Side-chain requirements of a minibinder against a Streptacidiphilus DUF952 protein

The binding site on this DUF952 domain-containing protein from Streptacidiphilus poses a problem of mixed chemistry. Leucine, methionine, valine and tryptophan side chains lie among charged residues and backbone polar groups, spread over helices, strands and loops. A binder has to shield the nonpolar surface from water while leaving the polar groups with partners.

The target sequence is: MLFHLTPLDAWLEHPDRPYTTPSLALEGFIHCSADEDQALEVANARFRAARGPLMVLLVDEGVLDPPVRWEEAKDGGTYPHVYGPVNRAAVVGMLEVRRDAEGRWASLAVWS

The starting design, a 69-residue minibinder, is: SLEENLAFFDAFHQKAVAYIVRQYEEEGIPEEEALRKLEKAGLAYEYQVAAYIAEENRRRRARGEPLLQ

Structure prediction before any mutation:
Amino acid sequence: MLFHLTPLDAWLEHPDRPYTTPSLALEGFIHCSADEDQALEVANARFRAARGPLMVLLVDEGVLDPPVRWEEAKDGGTYPHVYGPVNRAAVVGMLEVRRDAEGRWASLAVWS
Amino acid sequence: SLEENLAFFDAFHQKAVAYIVRQYEEEGIPEEEALRKLEKAGLAYEYQVAAYIAEENRRRRARGEPLLQ
Repeated sequence: MLFHLTPLDAWLEHPDRPYTTPSLALEGFIHCSADEDQALEVANARFRAARGPLMVLLVDEGVLDPPVRWEEAKDGGTYPHVYGPVNRAAVVGMLEVRRDAEGRWASLAVWS
Repeated sequence: SLEENLAFFDAFHQKAVAYIVRQYEEEGIPEEEALRKLEKAGLAYEYQVAAYIAEENRRRRARGEPLLQ
């Protein structure tokens, strides 16, 4: 199961085509995380000031059309990168990223 | 499970609708924009459910099982 962070607005923008990100055009792949801890770390590093709902897409690698490569980042962690647009059939769940009282991204939850 | 995943998609759609309504009422986005966003959210839900059922039916066909409607 891959975890992909997206603003809700980005997920809703083009519902009639595979999901894409600016990183796909700029870097050649979509950034994903291996688990909740990795996803929360990225949320706080890259989405700290985000406005509106921040979501995690749960991506089933077995249904995913593009290849996945596991690549090492500067922090020494290994992160899954999706080399193409995410076919929507591969998205099997969606979680809300919840802030704590200090405004940090602290948990993933079924959207309550 | 299939039922749990479908319930998640429905709950997600309900929350997306609530968010768009809040943008209209509290943040003051134009009514036309809110209606267009609501339409897109509905399509996102419908396409997600249809894609999920189609993939489940692909797996059922491979196993020789009855297909979902």

All structures and binding effects described here are computed, and experiments would be needed to confirm them. The binder meets the target with two helices. Each mutant is made from, and compared with, the best design up to that point, called the working design.

A41N alters an alanine on the binder's second helix that rests against target L12. The replacement is predicted to diminish binding sharply, and the mutant has no reliable bound structure. A larger, polar amide probably fits poorly where a methyl group met the leucine.

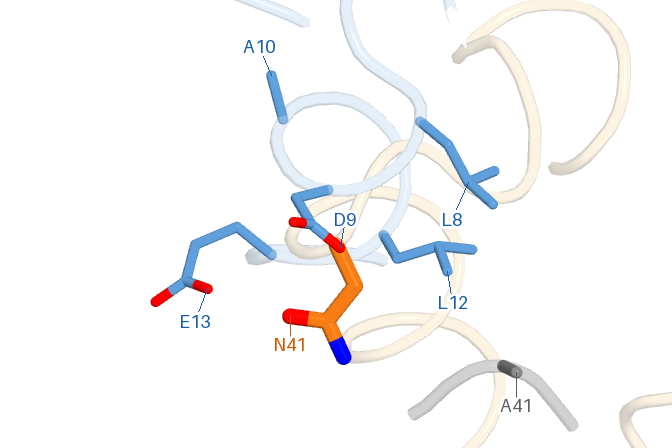
A41N, laid onto the earlier design's pose near target L8, D9, L12 and E13, with the old side chain gray, the new one orange and target residues blue. Dashes in these pictures mark polar contacts in a single prediction; some don't hold up in repeat predictions, and the text doesn't count them.

F12K replaces a phenylalanine on the first helix that sits among target L8, W11, M55, M94 and W111. Predicted binding falls steeply. No dependable pose emerges, plausibly because lysine removes the ring from this nonpolar pocket and brings a charge that is costly to bury.

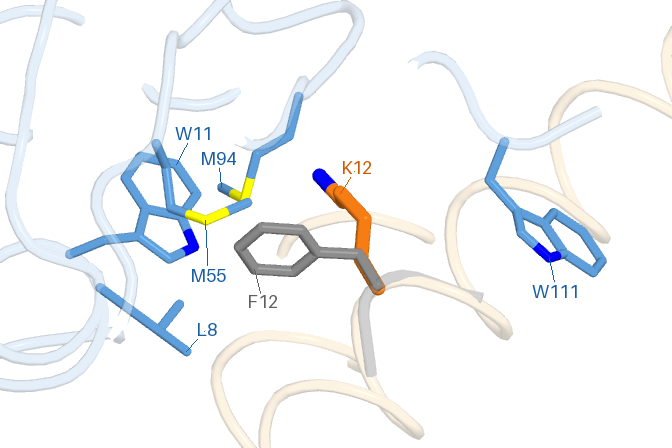
F12K among target L8, W11, M55, M94 and W111.

On the second helix, R59Y exchanges an arginine that forms a salt bridge with target D60. Binding is predicted to stay about the same. The tyrosine makes no lasting contact with the target, so the bridge appears dispensable, as ion pairs exposed to water often are.

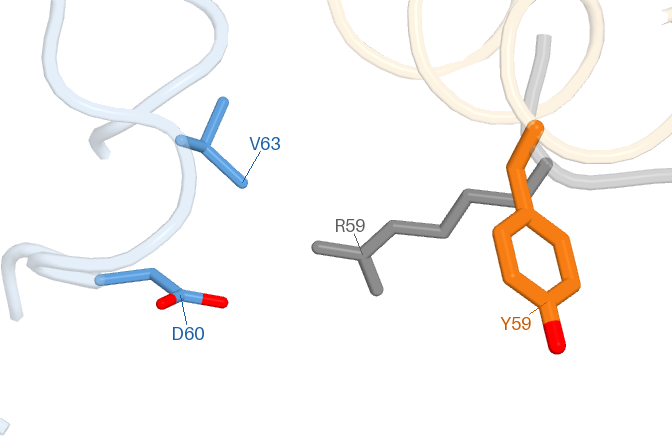
R59Y beside target D60 and V63.

A16E puts glutamate in place of a first-helix alanine that touches target L8. This mutant is predicted to diminish binding greatly. Its placement on the target is uncertain, but a long, charged side chain is likely a poor match for a close nonpolar contact.

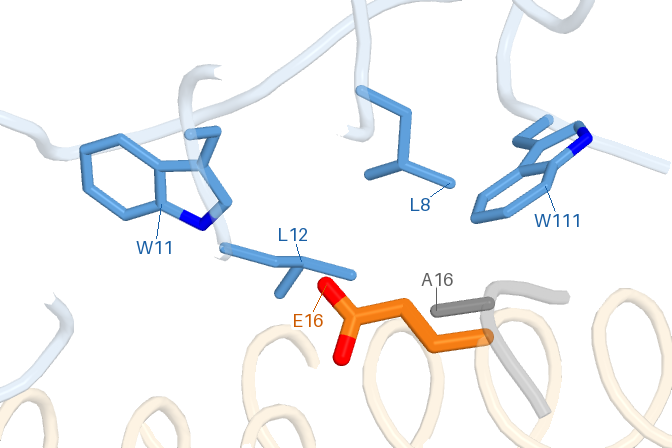
A16E near target L8, W11, L12 and W111.

A41Q returns to the binder alanine that lies against target L12. A large loss of binding is predicted, again without a trustworthy pose. Since amides of both lengths fare badly, the position probably lacks room, disfavors polar groups, or both.

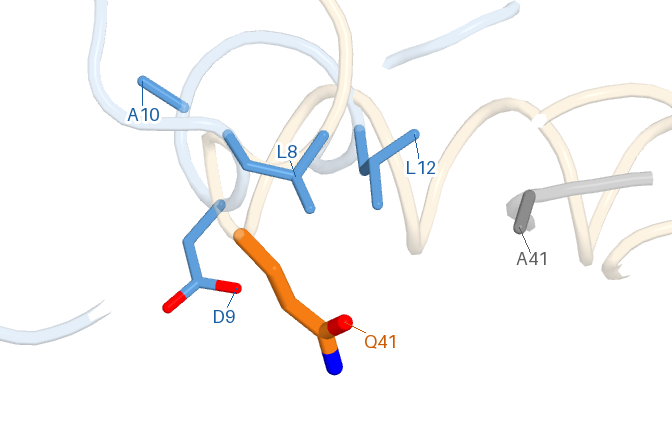
A41Q, laid onto the earlier design's pose beside target L8, D9, A10 and L12.

K15Q changes a first-helix lysine that lies along target W111 and hydrogen-bonds to the backbone of target S112. The replacement is predicted to boost binding, and the mutant becomes the working design. The glutamine rests against both residues without that hydrogen bond. Nearby, binder Y19 gains contact with target W111 and loses its hydrogen bond to target D9, while binder A16 leaves target L8. A neutral amide may sit more comfortably beside the tryptophan, letting the helix settle toward it.

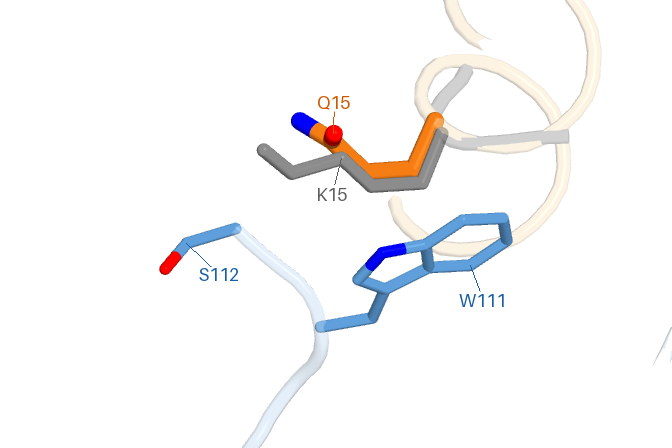
K15Q with target W111 and S112.

Q15K/V21T restores the lysine in place of the glutamine that touches target W111 and S112, and also replaces a first-helix valine with no regular target contact. Together they are predicted to diminish binding. The lysine retains only the contact with W111, the threonine makes none, and binder F9 loses target M94. The result agrees with a preference for glutamine at 15, although threonine, a weak helix former, may contribute.

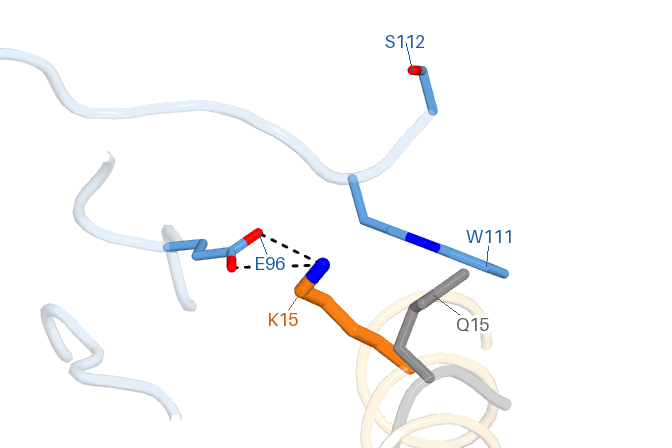
Q15K near target E96, W111 and S112.

Y19H substitutes the first-helix tyrosine that covers target L8, P53 and W111. Little change in binding is predicted, and the tyrosine stays. Histidine reaches the same residues, and a salt bridge appears between binder K37 and target D9. A smaller ring seems adequate here, though the new bridge could mask some loss.

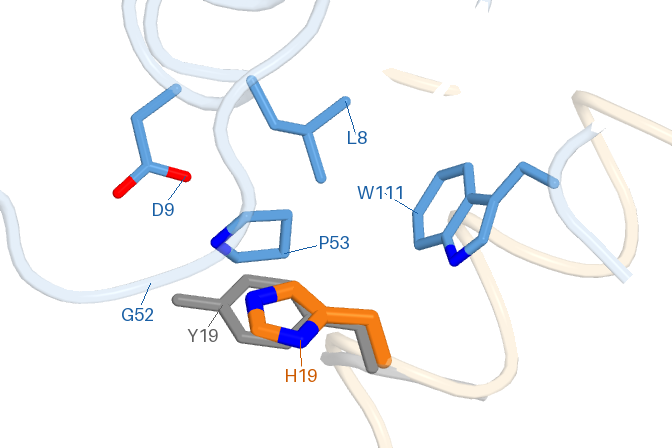
Y19H among target L8, D9, G52, P53 and W111.

A44N/Y47F alters two residues of the second helix, an alanine that only grazes target L12 and P15 and a tyrosine lying on target P15 and D16. The pair is predicted to boost binding, and both replacements enter the working design. The asparagine hydrogen-bonds to the backbone and side chain of target W11 and fits against W11, L12 and P15. The phenylalanine keeps the tyrosine's contacts, while binder A41 loses touch with target L12. Filling a gap with a hydrogen-bonding group is an attractive explanation, but neither replacement is tested alone, so the credit cannot be divided.

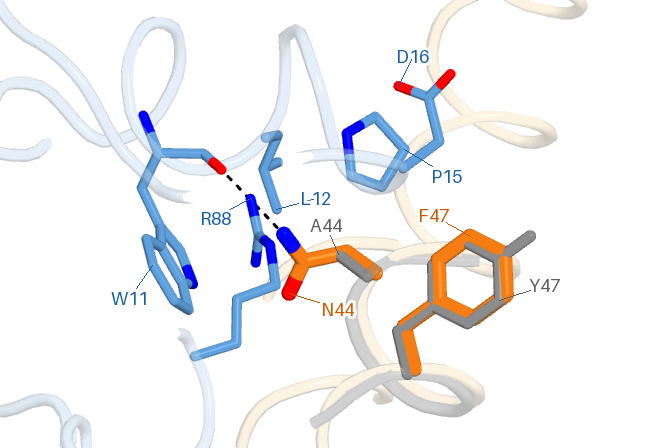
A44N/Y47F with target W11, L12, P15, D16 and R88.

A51R lengthens a second-helix alanine that sits against target R88 and A89. The predicted effect is to diminish binding severely. No convincing complex is obtained, perhaps because the arginine crowds a tight junction and brings its positive charge close to that of R88.

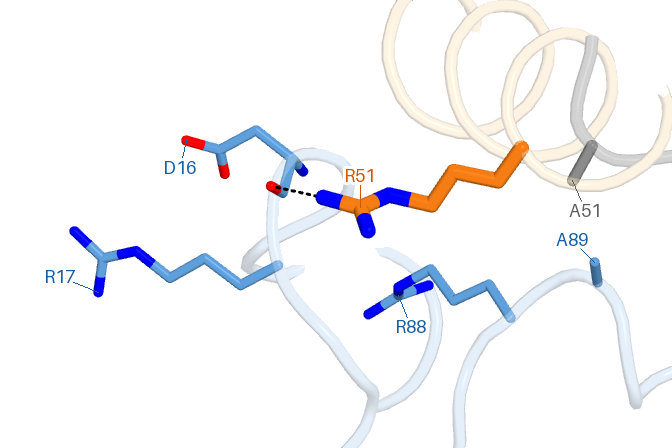
A51R near target D16, R17, R88 and A89.

F12H tries another ring in place of the binder phenylalanine enclosed by target L8, W11, M55, M94 and W111. Binding is predicted to weaken greatly, and the pose becomes unreliable. Aromatic character alone seems insufficient, since histidine is smaller and its nitrogens need polar partners that this pocket is unlikely to supply.

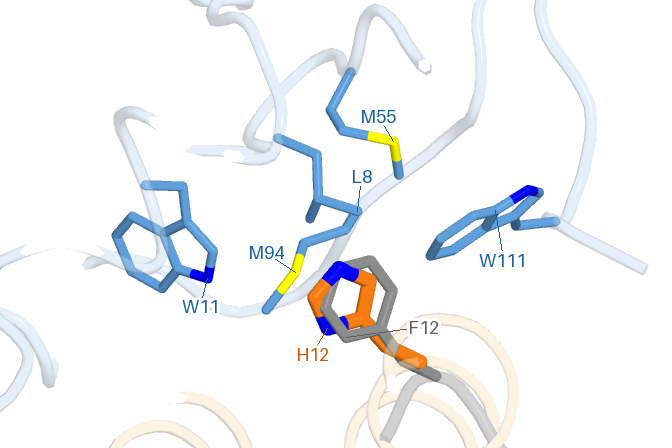
F12H among target L8, W11, M55, M94 and W111.

I29L changes an isoleucine in a binder loop that has no persistent contact with the target. The replacement is predicted to diminish binding drastically, leaving no well-defined complex. Interface contacts do not explain this, and an effect on the binder's own fold is only a possibility.

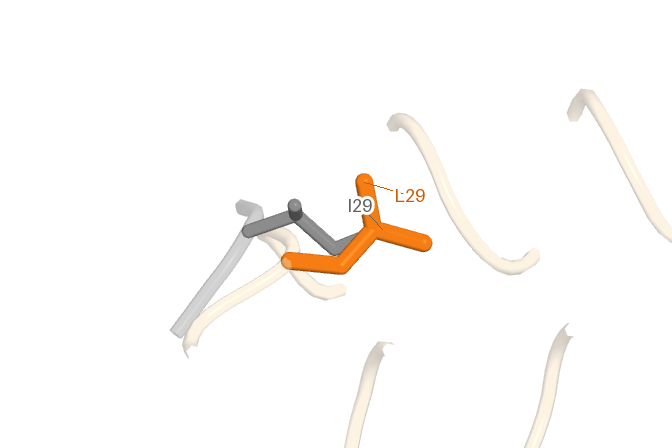
I29L, with no target residue close enough to be drawn.

F47Y/E55Y returns a hydroxyl to the ring on target P15 and D16 and replaces a second-helix glutamate that touches target V63. For this mutant, predicted binding drops sharply. Binder Y47 keeps the same partners and Y55 reaches target A89 as well as V63, but on the other helix F8, F9 and F12 lose target V110, M94 and M55, respectively. The added bulk may tilt the binder away from the nonpolar patch, though neither replacement can be blamed individually.

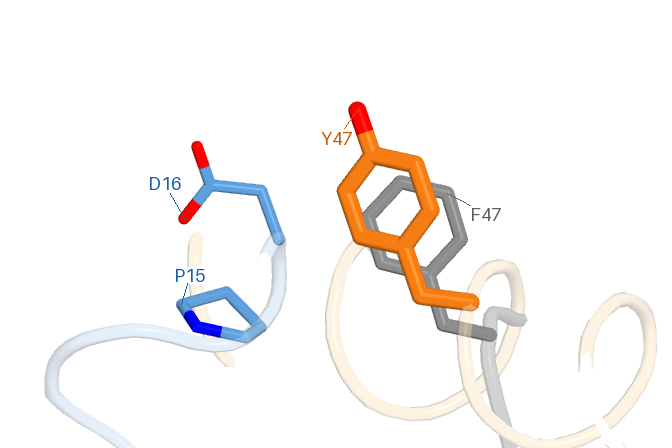
F47Y beside target P15 and D16.

Q48N shortens a second-helix glutamine that leans on target W11 and hydrogen-bonds to the backbone of target R88 and V91. Removing this one methylene is predicted to diminish binding greatly. The mutant cannot be placed with confidence. Backbone groups have little freedom to move toward a partner, so the shorter amide probably falls short of them.

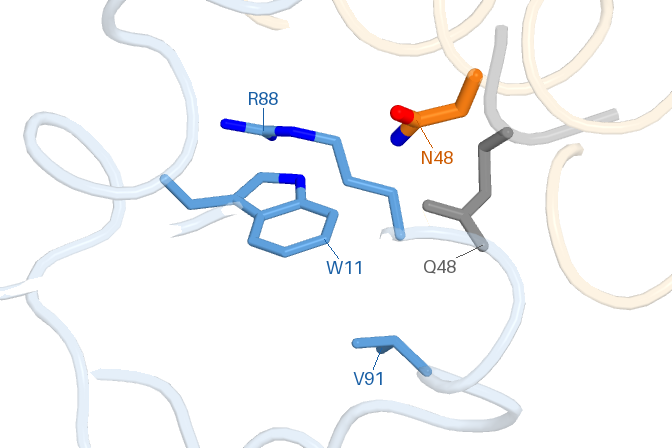
Q48N with target W11, R88 and V91.

Y45H replaces a second-helix tyrosine that makes no sustained contact with the target. It is predicted to boost binding and is carried into the working design. The histidine also stays clear of the target, and binder N44 loses its hydrogen bond to the side chain of target W11 while keeping the one to the backbone. The contacts offer no explanation for the gain, which may be indirect.

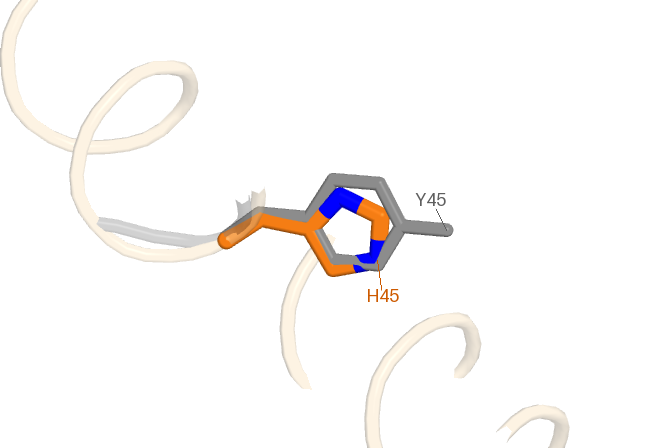
Y45H, with no target residue near enough to be shown.

F12Y adds a hydroxyl to the binder ring surrounded by target L8, W11, M55, M94 and W111. A steep decline in binding is predicted. The tyrosine remains in the pocket but no longer touches W11, and binder Y19 loses target W111. As with lysine and histidine, the likely difficulty is a polar group in nonpolar surroundings, here compounded by extra length.

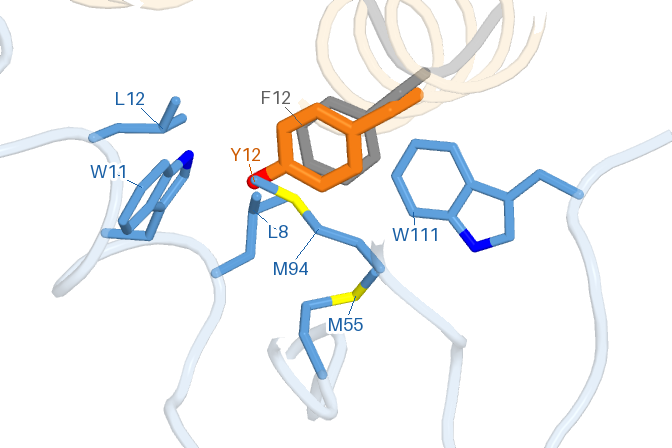
F12Y among target L8, W11, L12, M55, M94 and W111.

N44Q extends the binder asparagine that hydrogen-bonds to the backbone of target W11 and touches target L12. The longer amide is predicted to diminish binding markedly. It bonds to the side chain of W11 instead and contacts W11, L12 and P15, while binder A51 loses target R88. The extra methylene may overshoot the backbone and push the helix outward, a cost that broader contact does not repay.

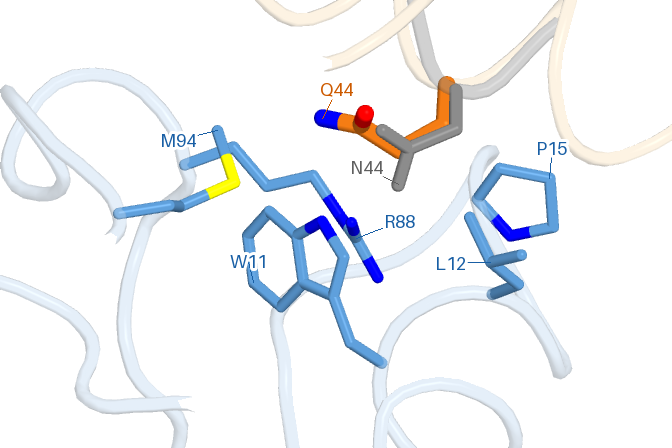
N44Q with target W11, L12, P15, R88 and M94.

A16G/E55I replaces the binder alanine that now touches target W111 and the glutamate against target V63. The combination is predicted to diminish binding greatly and yields no credible pose. Glycine removes a contacting methyl group and tends to loosen helices, while branched isoleucine may fit poorly where glutamate could flex. Either or both could be responsible.

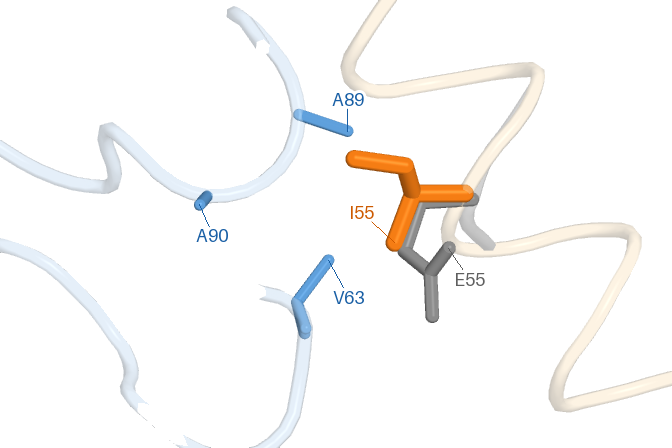
E55I, laid onto the earlier design's pose near target V63, A89 and A90.

Y19W enlarges the binder ring that lies on target L8, P53 and W111. Much weaker binding is predicted. Tryptophan keeps these partners, and binder N44 regains its hydrogen bond to the side chain of target W11, but binder K40 loses target P15. The contacts hardly account for so large a loss. Given that histidine is tolerated, the bulkier ring may strain the fit.

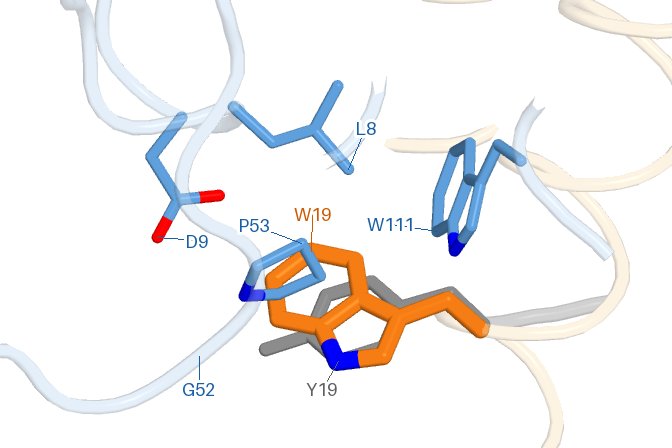
Y19W among target L8, D9, G52, P53 and W111.

The best design overall carries K15Q/A44N/Y45H/Y47F. It is predicted to bind far better than the starting design, with a confidently modelled interface.

Its sequence is: SLEENLAFFDAFHQQAVAYIVRQYEEEGIPEEEALRKLEKAGLNHEFQVAAYIAEENRRRRARGEPLLQ

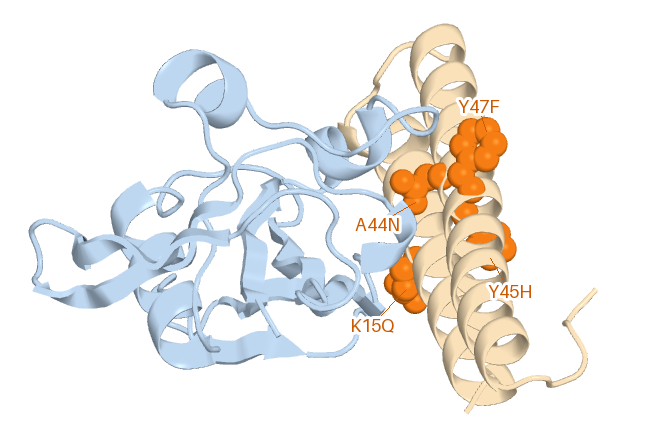
The final complex, with the target pale blue, the binder pale orange and the side chains that differ from the start as orange spheres.

On the binder's first helix, the predictions favor phenylalanine at 12, in the pocket of target L8, W11, M55, M94 and W111, over every more polar alternative tried. Binder F8 and F9 extend this nonpolar contact over target V92, G93, M94 and V110, although neither is varied. Around target W111, the preferred residues are neutral glutamine at 15, alanine at 16 and a ring of moderate size, tyrosine or histidine, at 19.

On the second helix, they favor amides of the appropriate length to meet the target's backbone, asparagine at 44 for W11 and glutamine at 48 for R88 and V91. The best design also has a ring at 47 over target P15, alanines at 41 and 51, glutamate at 55, and an unvaried K40 paired with target E13, whereas the salt bridge from R59 appears optional. Away from the interface, histidine at 45 and isoleucine at 29 are preferred for reasons the contacts do not reveal. The changes to avoid, according to these predictions, are polar groups in the pocket at 12, large polar or charged side chains at 16, 41 and 51, tryptophan at 19, and any exchange of amide lengths at 44 or 48.